Minibinder substitutions against a Marinimicrobia cytochrome c

The site on this cytochrome c, from a Marinimicrobia bacterium, is largely helical and mixes aliphatic side chains with acidic and basic ones. The chemical problem for an 80-residue binder is to cover the nonpolar surface without stranding the polar groups beside it. Every structure and binding outcome here is a computer prediction, not a measurement.

Target sequence: MKSTKVLSLLIIIHVACQLQTVSEQPSDSLTILDNMAIRGASYDSIETGISDKDYERIRKASLVIVELSSISEIERNKLALIIGKNEIPSFIHFDQMVILHSDSIRLAAEREDLPEIRFHFNVLDKKACGGCHDNYWKKVDDWKKNR

Starting binder: MPRLDLTGRTPEEVRRELARLVEEARRDPGSPYQSPRDILSALVSTLFGRDLPLFRQAVRVVVRHAEKQGLWWSLFPGRR

Structure prediction before any mutation:
């Protein structure tokens, strides 16, 4: 079940954006999907860092989540169209958990406190990331397929 | 994770190289990058703290090209 090439089930809506490039998009604006991609890559770096006891890697990767993956109000408003406005407080709760536990990992990495790093990484993985994905993953996936 | 040195490249050069690497990740079993997520991990290692605008642009390029190639889900953990 190891990762690589998980078969994509996505059928890209017609030509919806087959011509999509970054040429006409605002260069400094990140979407919610961009933010989630940053979180995933940084999550992997933290996991590797824990295995290798590489505290600098853990600190850098957790800092990336804290500083570069915050989800803007504009992107939250777009998300409201996908998951429903009444779900936004719950989404914000999970998003805040991601940031909180990632910052705790960063601080624990500065102290080289591996037990504390493992504790917060487990909460990050199972409750913050998992909680949001359990609740909203299908709606986002359906929206992407329907465009 | 292999280093990905984009220092000194123009935005257009960055766009072309990252698009190429995303394609390579899909099609070349010999690539040091086996998925778009590997490319993003390399960017975290190399550009963070050096050029934040370029890092943000690089992320957008990788994500958009992965979406176009049907590799979107490979950017995210598929399990908990």
């Amino acid at each position: 079940m190891k990762s690589t090439k998980v078969l994509s089930l996505l059928i890209i809506i017609h030509v919806a954006c087959q011509l999509q490039t970054v040429s006409e998009q605002p260069s400094d604006s990140l979407t919610i999907l961009d933010n989630m991609a940053i979180r995933g890559a940084s999550y992997d770096s933290i996991e590797t860092g824990i295995s290798d006891k590489d505290y600098e890697r853990i600190r850098k990767a957790s800092l990336v989540i804290v500083e570069l993956s915050s989800i803007s109000e504009i992107e939250r408003n777009k998300l409201a169209l996908i998951i429903g406005k009444n779900e936004i407080p719950s989404f914000i709760h999970f998003d805040q958990m991601v940031i909180l536990h990632s910052d705790s990992i960063r601080l624990a990495a500065e102290r080289e406190d591996l037990p504390e790093i493992r504790f917060h990484f487990n909460v990050l993985d199972k409750k913050a990331c998992g909680g949001c994905h359990d609740n909203y993953w299908k709606k986002v996936d359906d929206w992407k397929k329907n465009r | 994770m292999p280093r990905l040195d984009l220092t000194g490249r123009t935005p257009e050069e960055v766009r072309r190289e990252l698009a190429r690497l995303v394609e390579e990740a899909r099609r070349d079993p010999g690539s040091p990058y086996q998925s778009p997520r590997d490319i993003l991990s390399a960017l975290v290692s190399t550009l963070f703290g050096r050029d934040l605008p370029l890092f943000r642009q690089a992320v957008r390029v990788v994500v958009r090209h992965a979406e176009k190639q049907g590799l979107w889900w490979s950017l995210f953990p598929g399990r908990r």

At the start, R37 on binder helix 2 forms a salt bridge with target D44 and a hydrogen bond to the backbone of target G40. Binder F48, in the following loop, rests on target L63, V64 and L68. Helix 3 meets target L30, I38 and L68, while helix 4 and the tail reach target L33, M36, A37 and W137. Each mutant is made from the template, the best design so far, and compared with it. Residues belong to the binder unless marked as the target's.

1. L52→F, R64→F and K68→M together are expected to leave binding about as it is. On helix 3, F52 lies against target L68 just as leucine does, one nonpolar group replacing another. Positions 64 and 68 have no lasting target contact before or after, so their added hydrophobicity seems to go unused. The starting design remains the template.

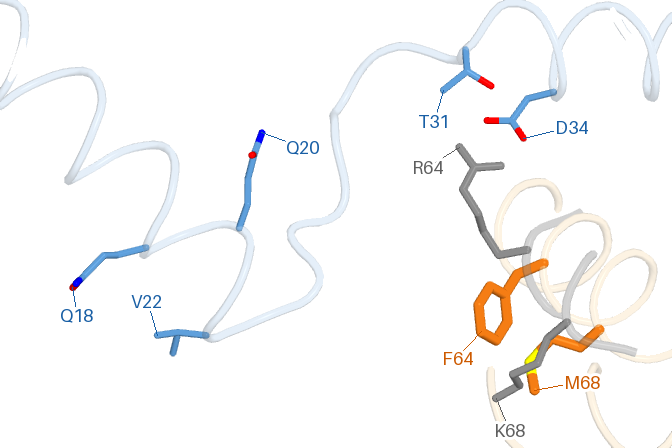
R64→F and K68→M near target T31 and D34, with old side chains in gray, new ones in orange and target residues in blue. Throughout, dashed lines are the polar contacts of just the one model drawn; only those that persist from model to model count as bonds in the text.

2. The substitutions are Q57→K, R60→L and P77→E, and the predicted outcome is a decline in binding. In the template, R60 on helix 3 lies along target L30 and hydrogen-bonds to the backbone of target S29. Nearby Q57 has no steady partner, and P77 in the tail grazes target G40. Leucine cannot donate that hydrogen bond, but the mutant's placement is too uncertain to trace the cause. None is kept.

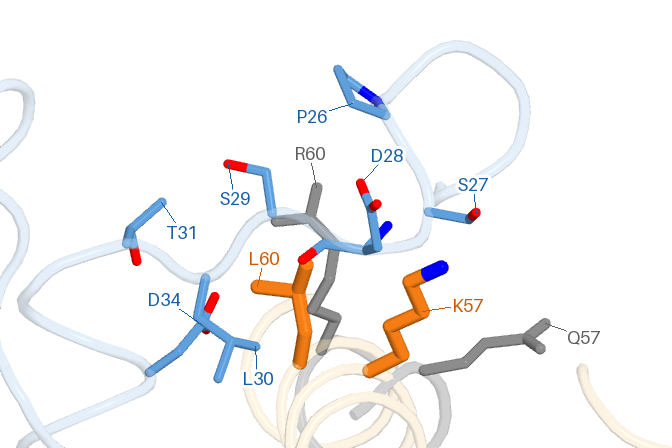
R60→L and Q57→K, laid onto the template's pose, near target S29, L30 and D34.

3. For R37→Y with S41→W, predicted binding is lower. Both sit on helix 2. Tyrosine gives up the charge that pairs R37 with target D44, and tryptophan brings a large ring to where serine only brushes target A41, D44 and S45. Either could be responsible, and the mutant has no reliable pose to distinguish them. The template stands.

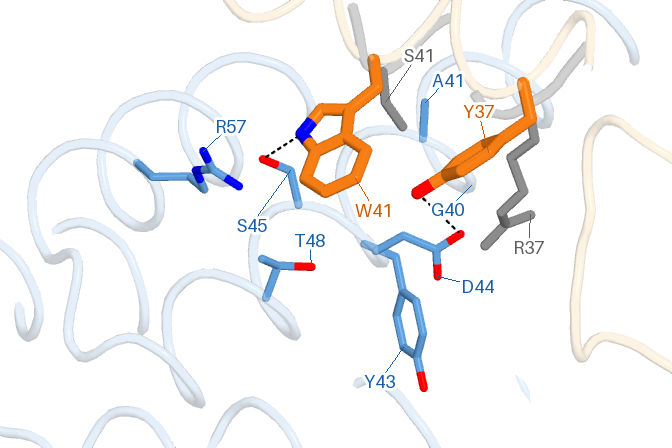
R37→Y and S41→W beside target G40, A41, D44 and S45.

4. With W72→Y included, the binder is expected to track the template closely. The smaller ring on helix 4 still meets target L33 and K144, although the pose shifts and L75 leaves target A37. Either aromatic appears adequate here, and W72 stays.

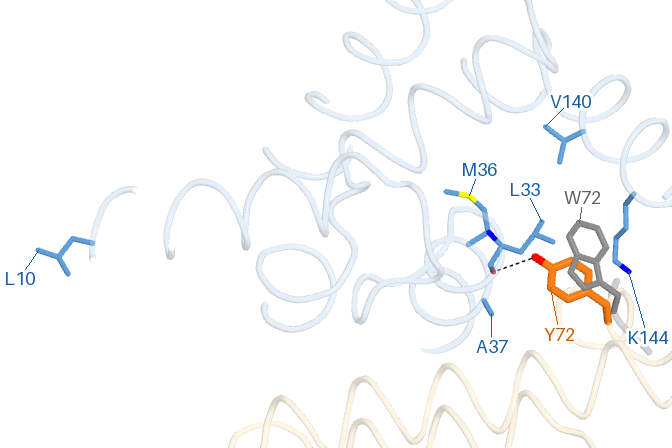
W72→Y near target L33 and K144.

5. L47→Y and F48→M are expected to improve binding. In the loop after helix 2, L47 has no steady contact, whereas Y47 covers target L63 and V64 and hydrogen-bonds to target E67. M48 gives up the phenylalanine's nonpolar contacts and only skims target K60. The pose shifts, bringing V44 onto target V64 and taking F76 off target W137. Tyrosine plausibly suits this spot by offering a ring to the aliphatic patch and a hydroxyl to its acidic edge, though neither substitution is tested alone. This mutant becomes the template.

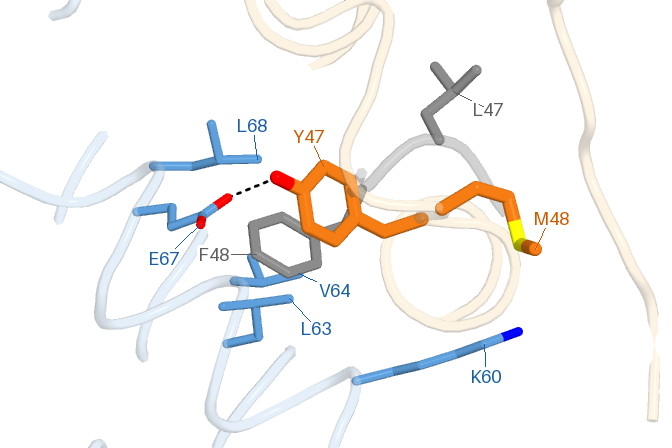
F48→M and L47→Y, with the old binder laid onto the new pose, by target K60, L63, V64, E67 and L68.

6. The binder receives S41→V and R56→F, and the computed result is an improvement. On helix 2, valine settles against target A41 and D44, where serine makes only glancing contact. On helix 3, R56 reaches only target L30, but F56 spans target L30, I38 and L68, an aliphatic cluster well matched to an uncharged ring. F76 also regains target W137 while leaving target A37. Fuller nonpolar contact is the likely explanation, with the credit undivided. Both substitutions enter the template.

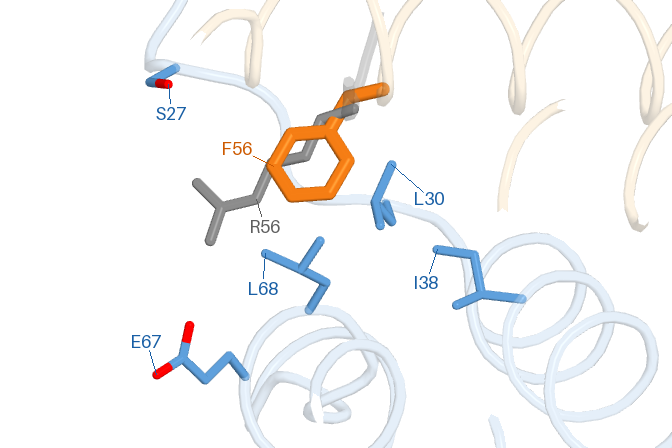
R56→F among target L30, I38 and L68.

7. For R37→D, R64→N and R79→G, modelled binding is far lower. D37 puts a carboxylate beside target D44, turning a salt bridge into a like-charge encounter. N64 loses the salt bridge that R64 makes with target D34 in this template, although R60 picks up that partner. In the tail, G79 has no side chain to replace arginine against target W137. Charge repulsion is a likely contributor, but the other losses come with it. All three arginines stay.

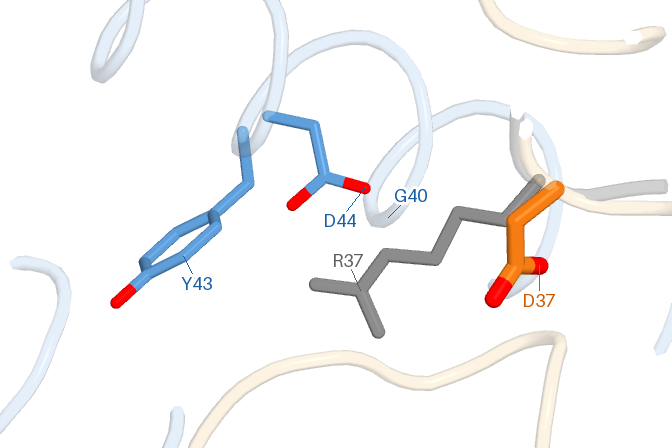
R37→D next to target G40, Y43 and D44.

8. Carrying L52→W and R60→N, the binder is predicted to underperform the template. The bulky W52 moves from target L68 to target V64 and E67, while N60 trades contact with target L30 for a hydrogen bond to target D34. V44 loses target V64, F55 loses target L68, and the R64 salt bridge disappears. The new contacts apparently fail to repay this disturbance around helix 3, and the pair is dropped.

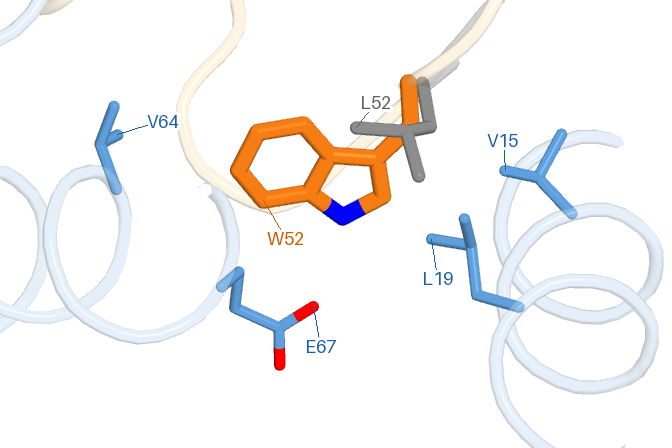
L52→W, with the old binder laid onto the new pose, near target V64 and E67.

9. L52→P is expected to strengthen binding. Proline keeps the contact with target L68. Farther away, F76 gains target A37 but loses target W137, and W72 and L75 also shed contacts. These exchanges do not explain the gain. Proline restricts the backbone and is often tolerated early in a helix, so it may help set the beginning of helix 3. P52 joins the template.

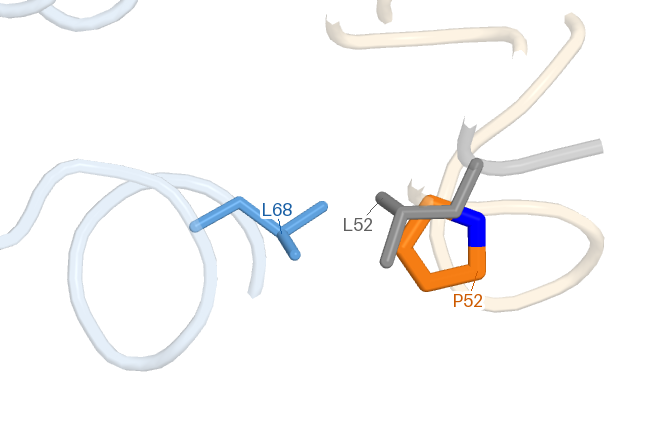
L52→P beside target L68.

10. A single substitution is made, P53→R, and predicted binding declines. Neither side chain has a steady target contact at this helix 3 position. However, P52 leaves target L68 and M48 leaves target V64, while V44 gains target S42 and R79 gains target W137. Any effect is presumably indirect, perhaps through the local backbone. The template is unchanged.

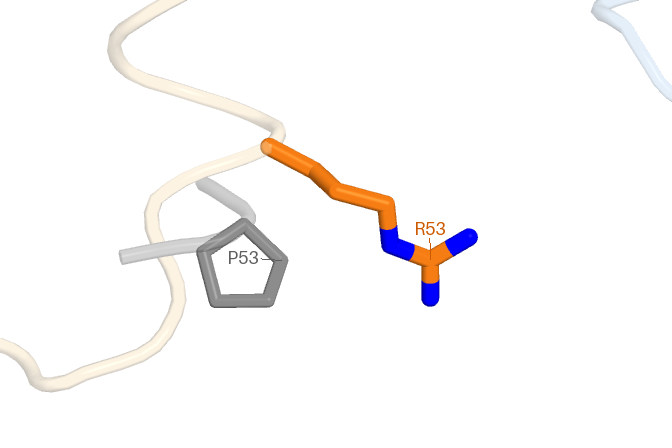
P53→R, with no target residue close enough to be drawn.

11. For S45→D, P53→R and K68→R, computed binding is lower. On helix 2, the binder's S45 only brushes the target, whereas D45 forms a salt bridge with target R57, a hydrogen bond to target S45 and a backbone hydrogen bond with target K60. R53 reaches target P26, and position 68 still has no partner. The pose shifts, and P52 again leaves target L68. Attractive polar contacts do not guarantee a net gain, though the presence of R53 leaves the aspartate's own effect unknown. The set is discarded.

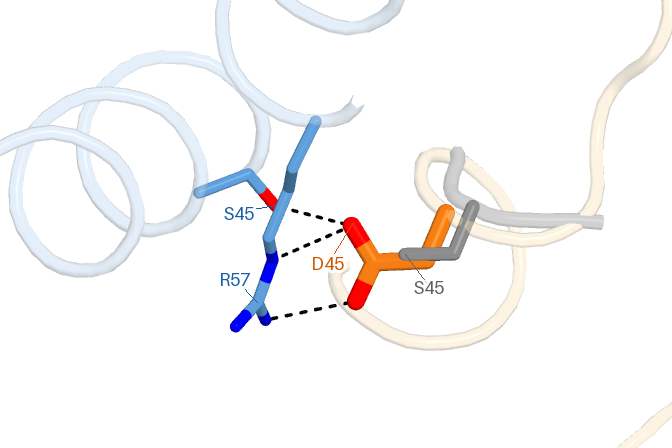
S45→D facing target S45 and R57.

12. With M48→D and R60→L, the binder is expected to fall far short of the template. M48 by now rests on target K60, L63 and V64, while aspartate only grazes the first two. A carboxylate is a poor match for this largely nonpolar patch, even with a lysine nearby. L60 retains contact with target L30 but lacks arginine's charge. As the pose shifts, V44, P52 and F55 lose target A61, L68 and I38 respectively, suggesting a broad loosening of nonpolar contact. Neither substitution is retained.

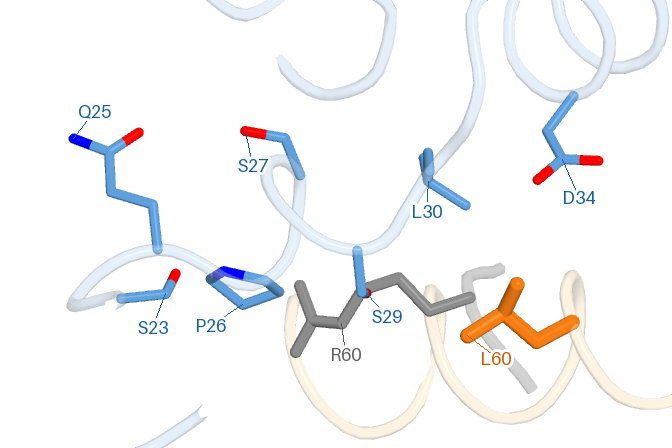
R60→L near target S29, L30 and D34.

13. A25→I, D38→E and P53→R are expected to improve binding. These positions, on helices 1, 2 and 3, have no steady target contact before or after. Elsewhere, the binder's S45 gains a backbone hydrogen bond with target K60, Y47 gains target L68, and M48 loses target V64. Because P53→R alone is unfavorable, the benefit presumably depends on one or both companions. Isoleucine might fill out the binder's core, and glutamate favors helices more than aspartate does, but the contacts establish neither explanation. All three pass into the template.

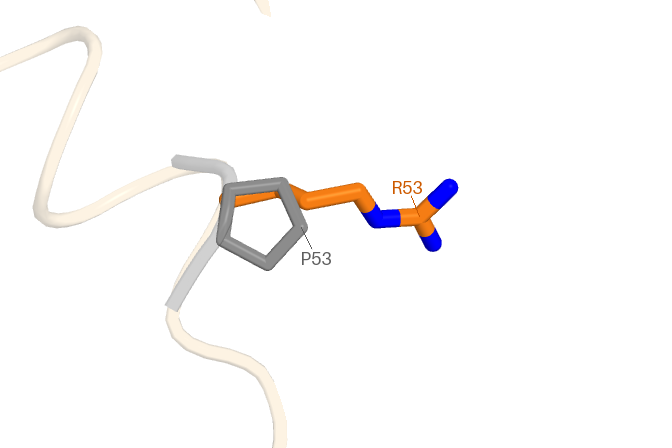
P53→R, shown without target residues because none lies near enough.

14. The substitutions are V44→L, W73→Q and R79→F, and the predicted outcome is a steep decline. In the template, V44 on helix 2 fits against target A61 and V64, and R79 lies on target W137 with a backbone hydrogen bond to target H133. W73 on helix 4 has no steady target contact. Leucine might crowd the valine's site, or the other substitutions might unsettle the binder's C-terminal end, but no trustworthy pose emerges to show which. The template is kept.

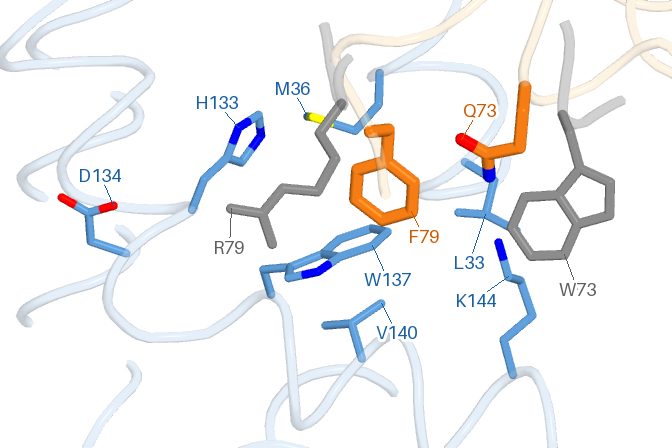
R79→F and W73→Q near target L33, M36, H133 and W137.

15. For V41→I with R60→H, predicted binding is lower. I41 keeps target A41 and adds target D44, so it shows no obvious loss of contact. H60 leaves target L30 and hydrogen-bonds to target D34, the same trade that asparagine makes in mutant 8. The repetition casts suspicion on position 60 without isolating it. V41 and R60 remain.

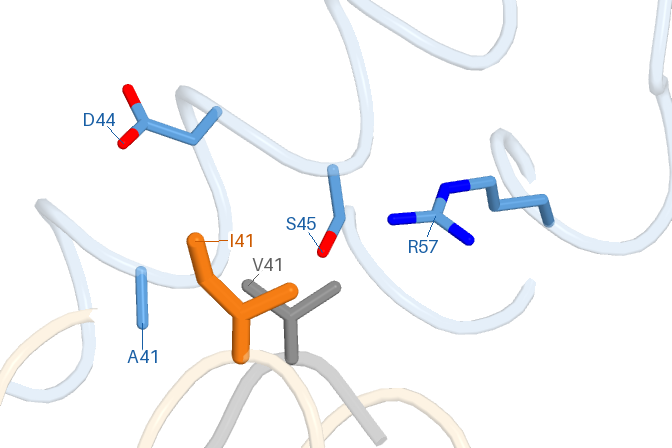
V41→I beside target A41, D44 and S45.

16. With V41→F, G78→T and R80→L included, the binder is expected to trail the template by a wide margin. F41 leaves target A41 for the polar target residues D44, S45 and T48, a less natural setting for a phenyl ring. Position 78 has no steady contact either way. At the end of the tail, L80 cannot reproduce the salt bridge between R80 and target D125. Both the displaced contact and the lost charge pair may contribute. None is carried forward.

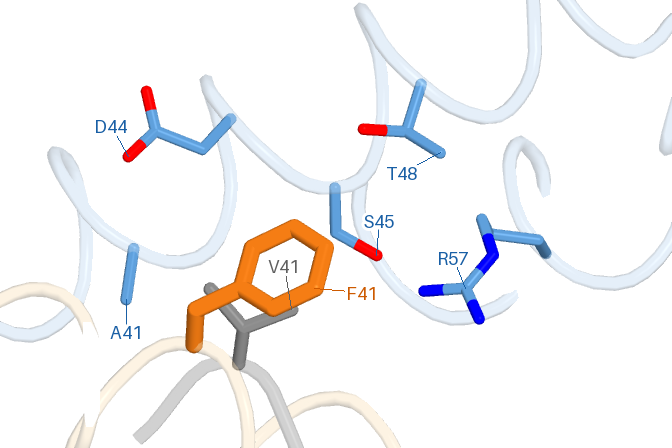
V41→F near target A41, D44, S45 and T48.

17. V44→A, E67→R and R80→Y are expected to weaken binding sharply. Alanine only skims target S42 and V64, apparently too short to fill valine's place against target A61 and V64. On helix 3, E67 has no steady partner and R67 merely brushes target L33. Y80 loses the salt bridge to target D125 and finds no replacement. The pose shifts, and the backbone hydrogen bond between the binder's S45 and target K60 goes too. The template is retained.

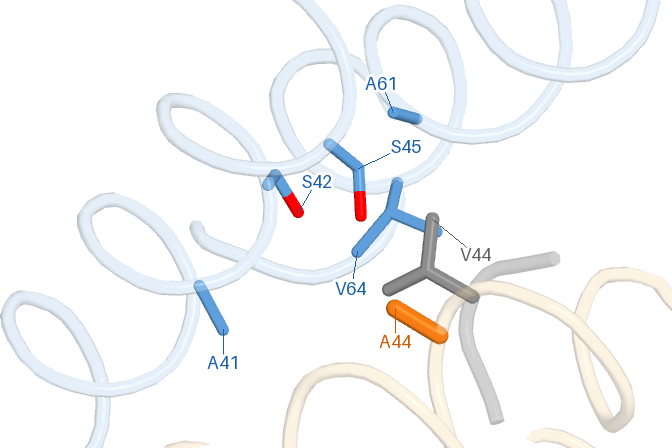
V44→A near target S42, A61 and V64.

The best design overall is mutant 13, which carries A25→I, D38→E, S41→V, L47→Y, F48→M, L52→P, P53→R and R56→F. It is predicted to bind far better than the starting design, and its interface is modelled with confidence.

Final binder: MPRLDLTGRTPEEVRRELARLVEEIRRDPGSPYQSPREILVALVSTYMGRDPRLFFQAVRVVVRHAEKQGLWWSLFPGRR

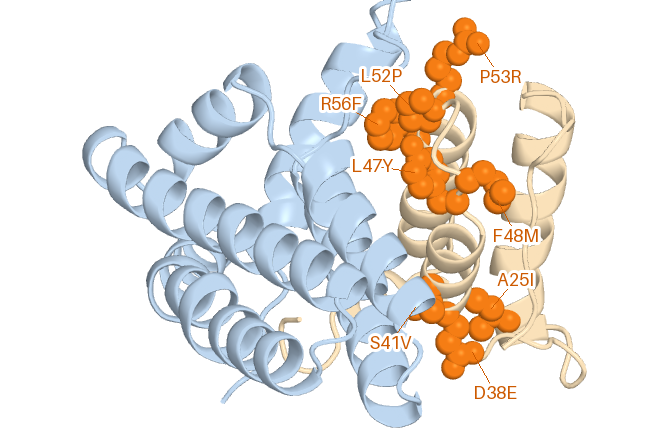
The whole final complex, with the target in pale blue, the binder in pale orange and side chains that differ from the start as orange spheres.

The predictions favor a binder that covers the target's aliphatic surface with well-fitted nonpolar groups. Aromatic Y47, F55 and F56 gather around target L68, with the phenylalanines and V59 extending the cover across target V64, I38 and L30. Compact valines at 41 and 44 suit target A41, A61 and V64, while L40 and F76 cover target A37 and, through the ring, target L33 and M36. Away from the final contacts, proline is favored at 52, and arginine at 53 succeeds only alongside I25 and E38.

Around this center, the predictions favor arginines: R37 paired with target D44, R80 paired with target D125, R60 along target L30 and R79 against target W137. Every mutant replacing one of these fares worse, though always with other substitutions present. With the same caveat, the predictions argue against an acid at 37 or 48, a large ring at 41, resizing V44, and trading nonpolar contact for a new hydrogen bond.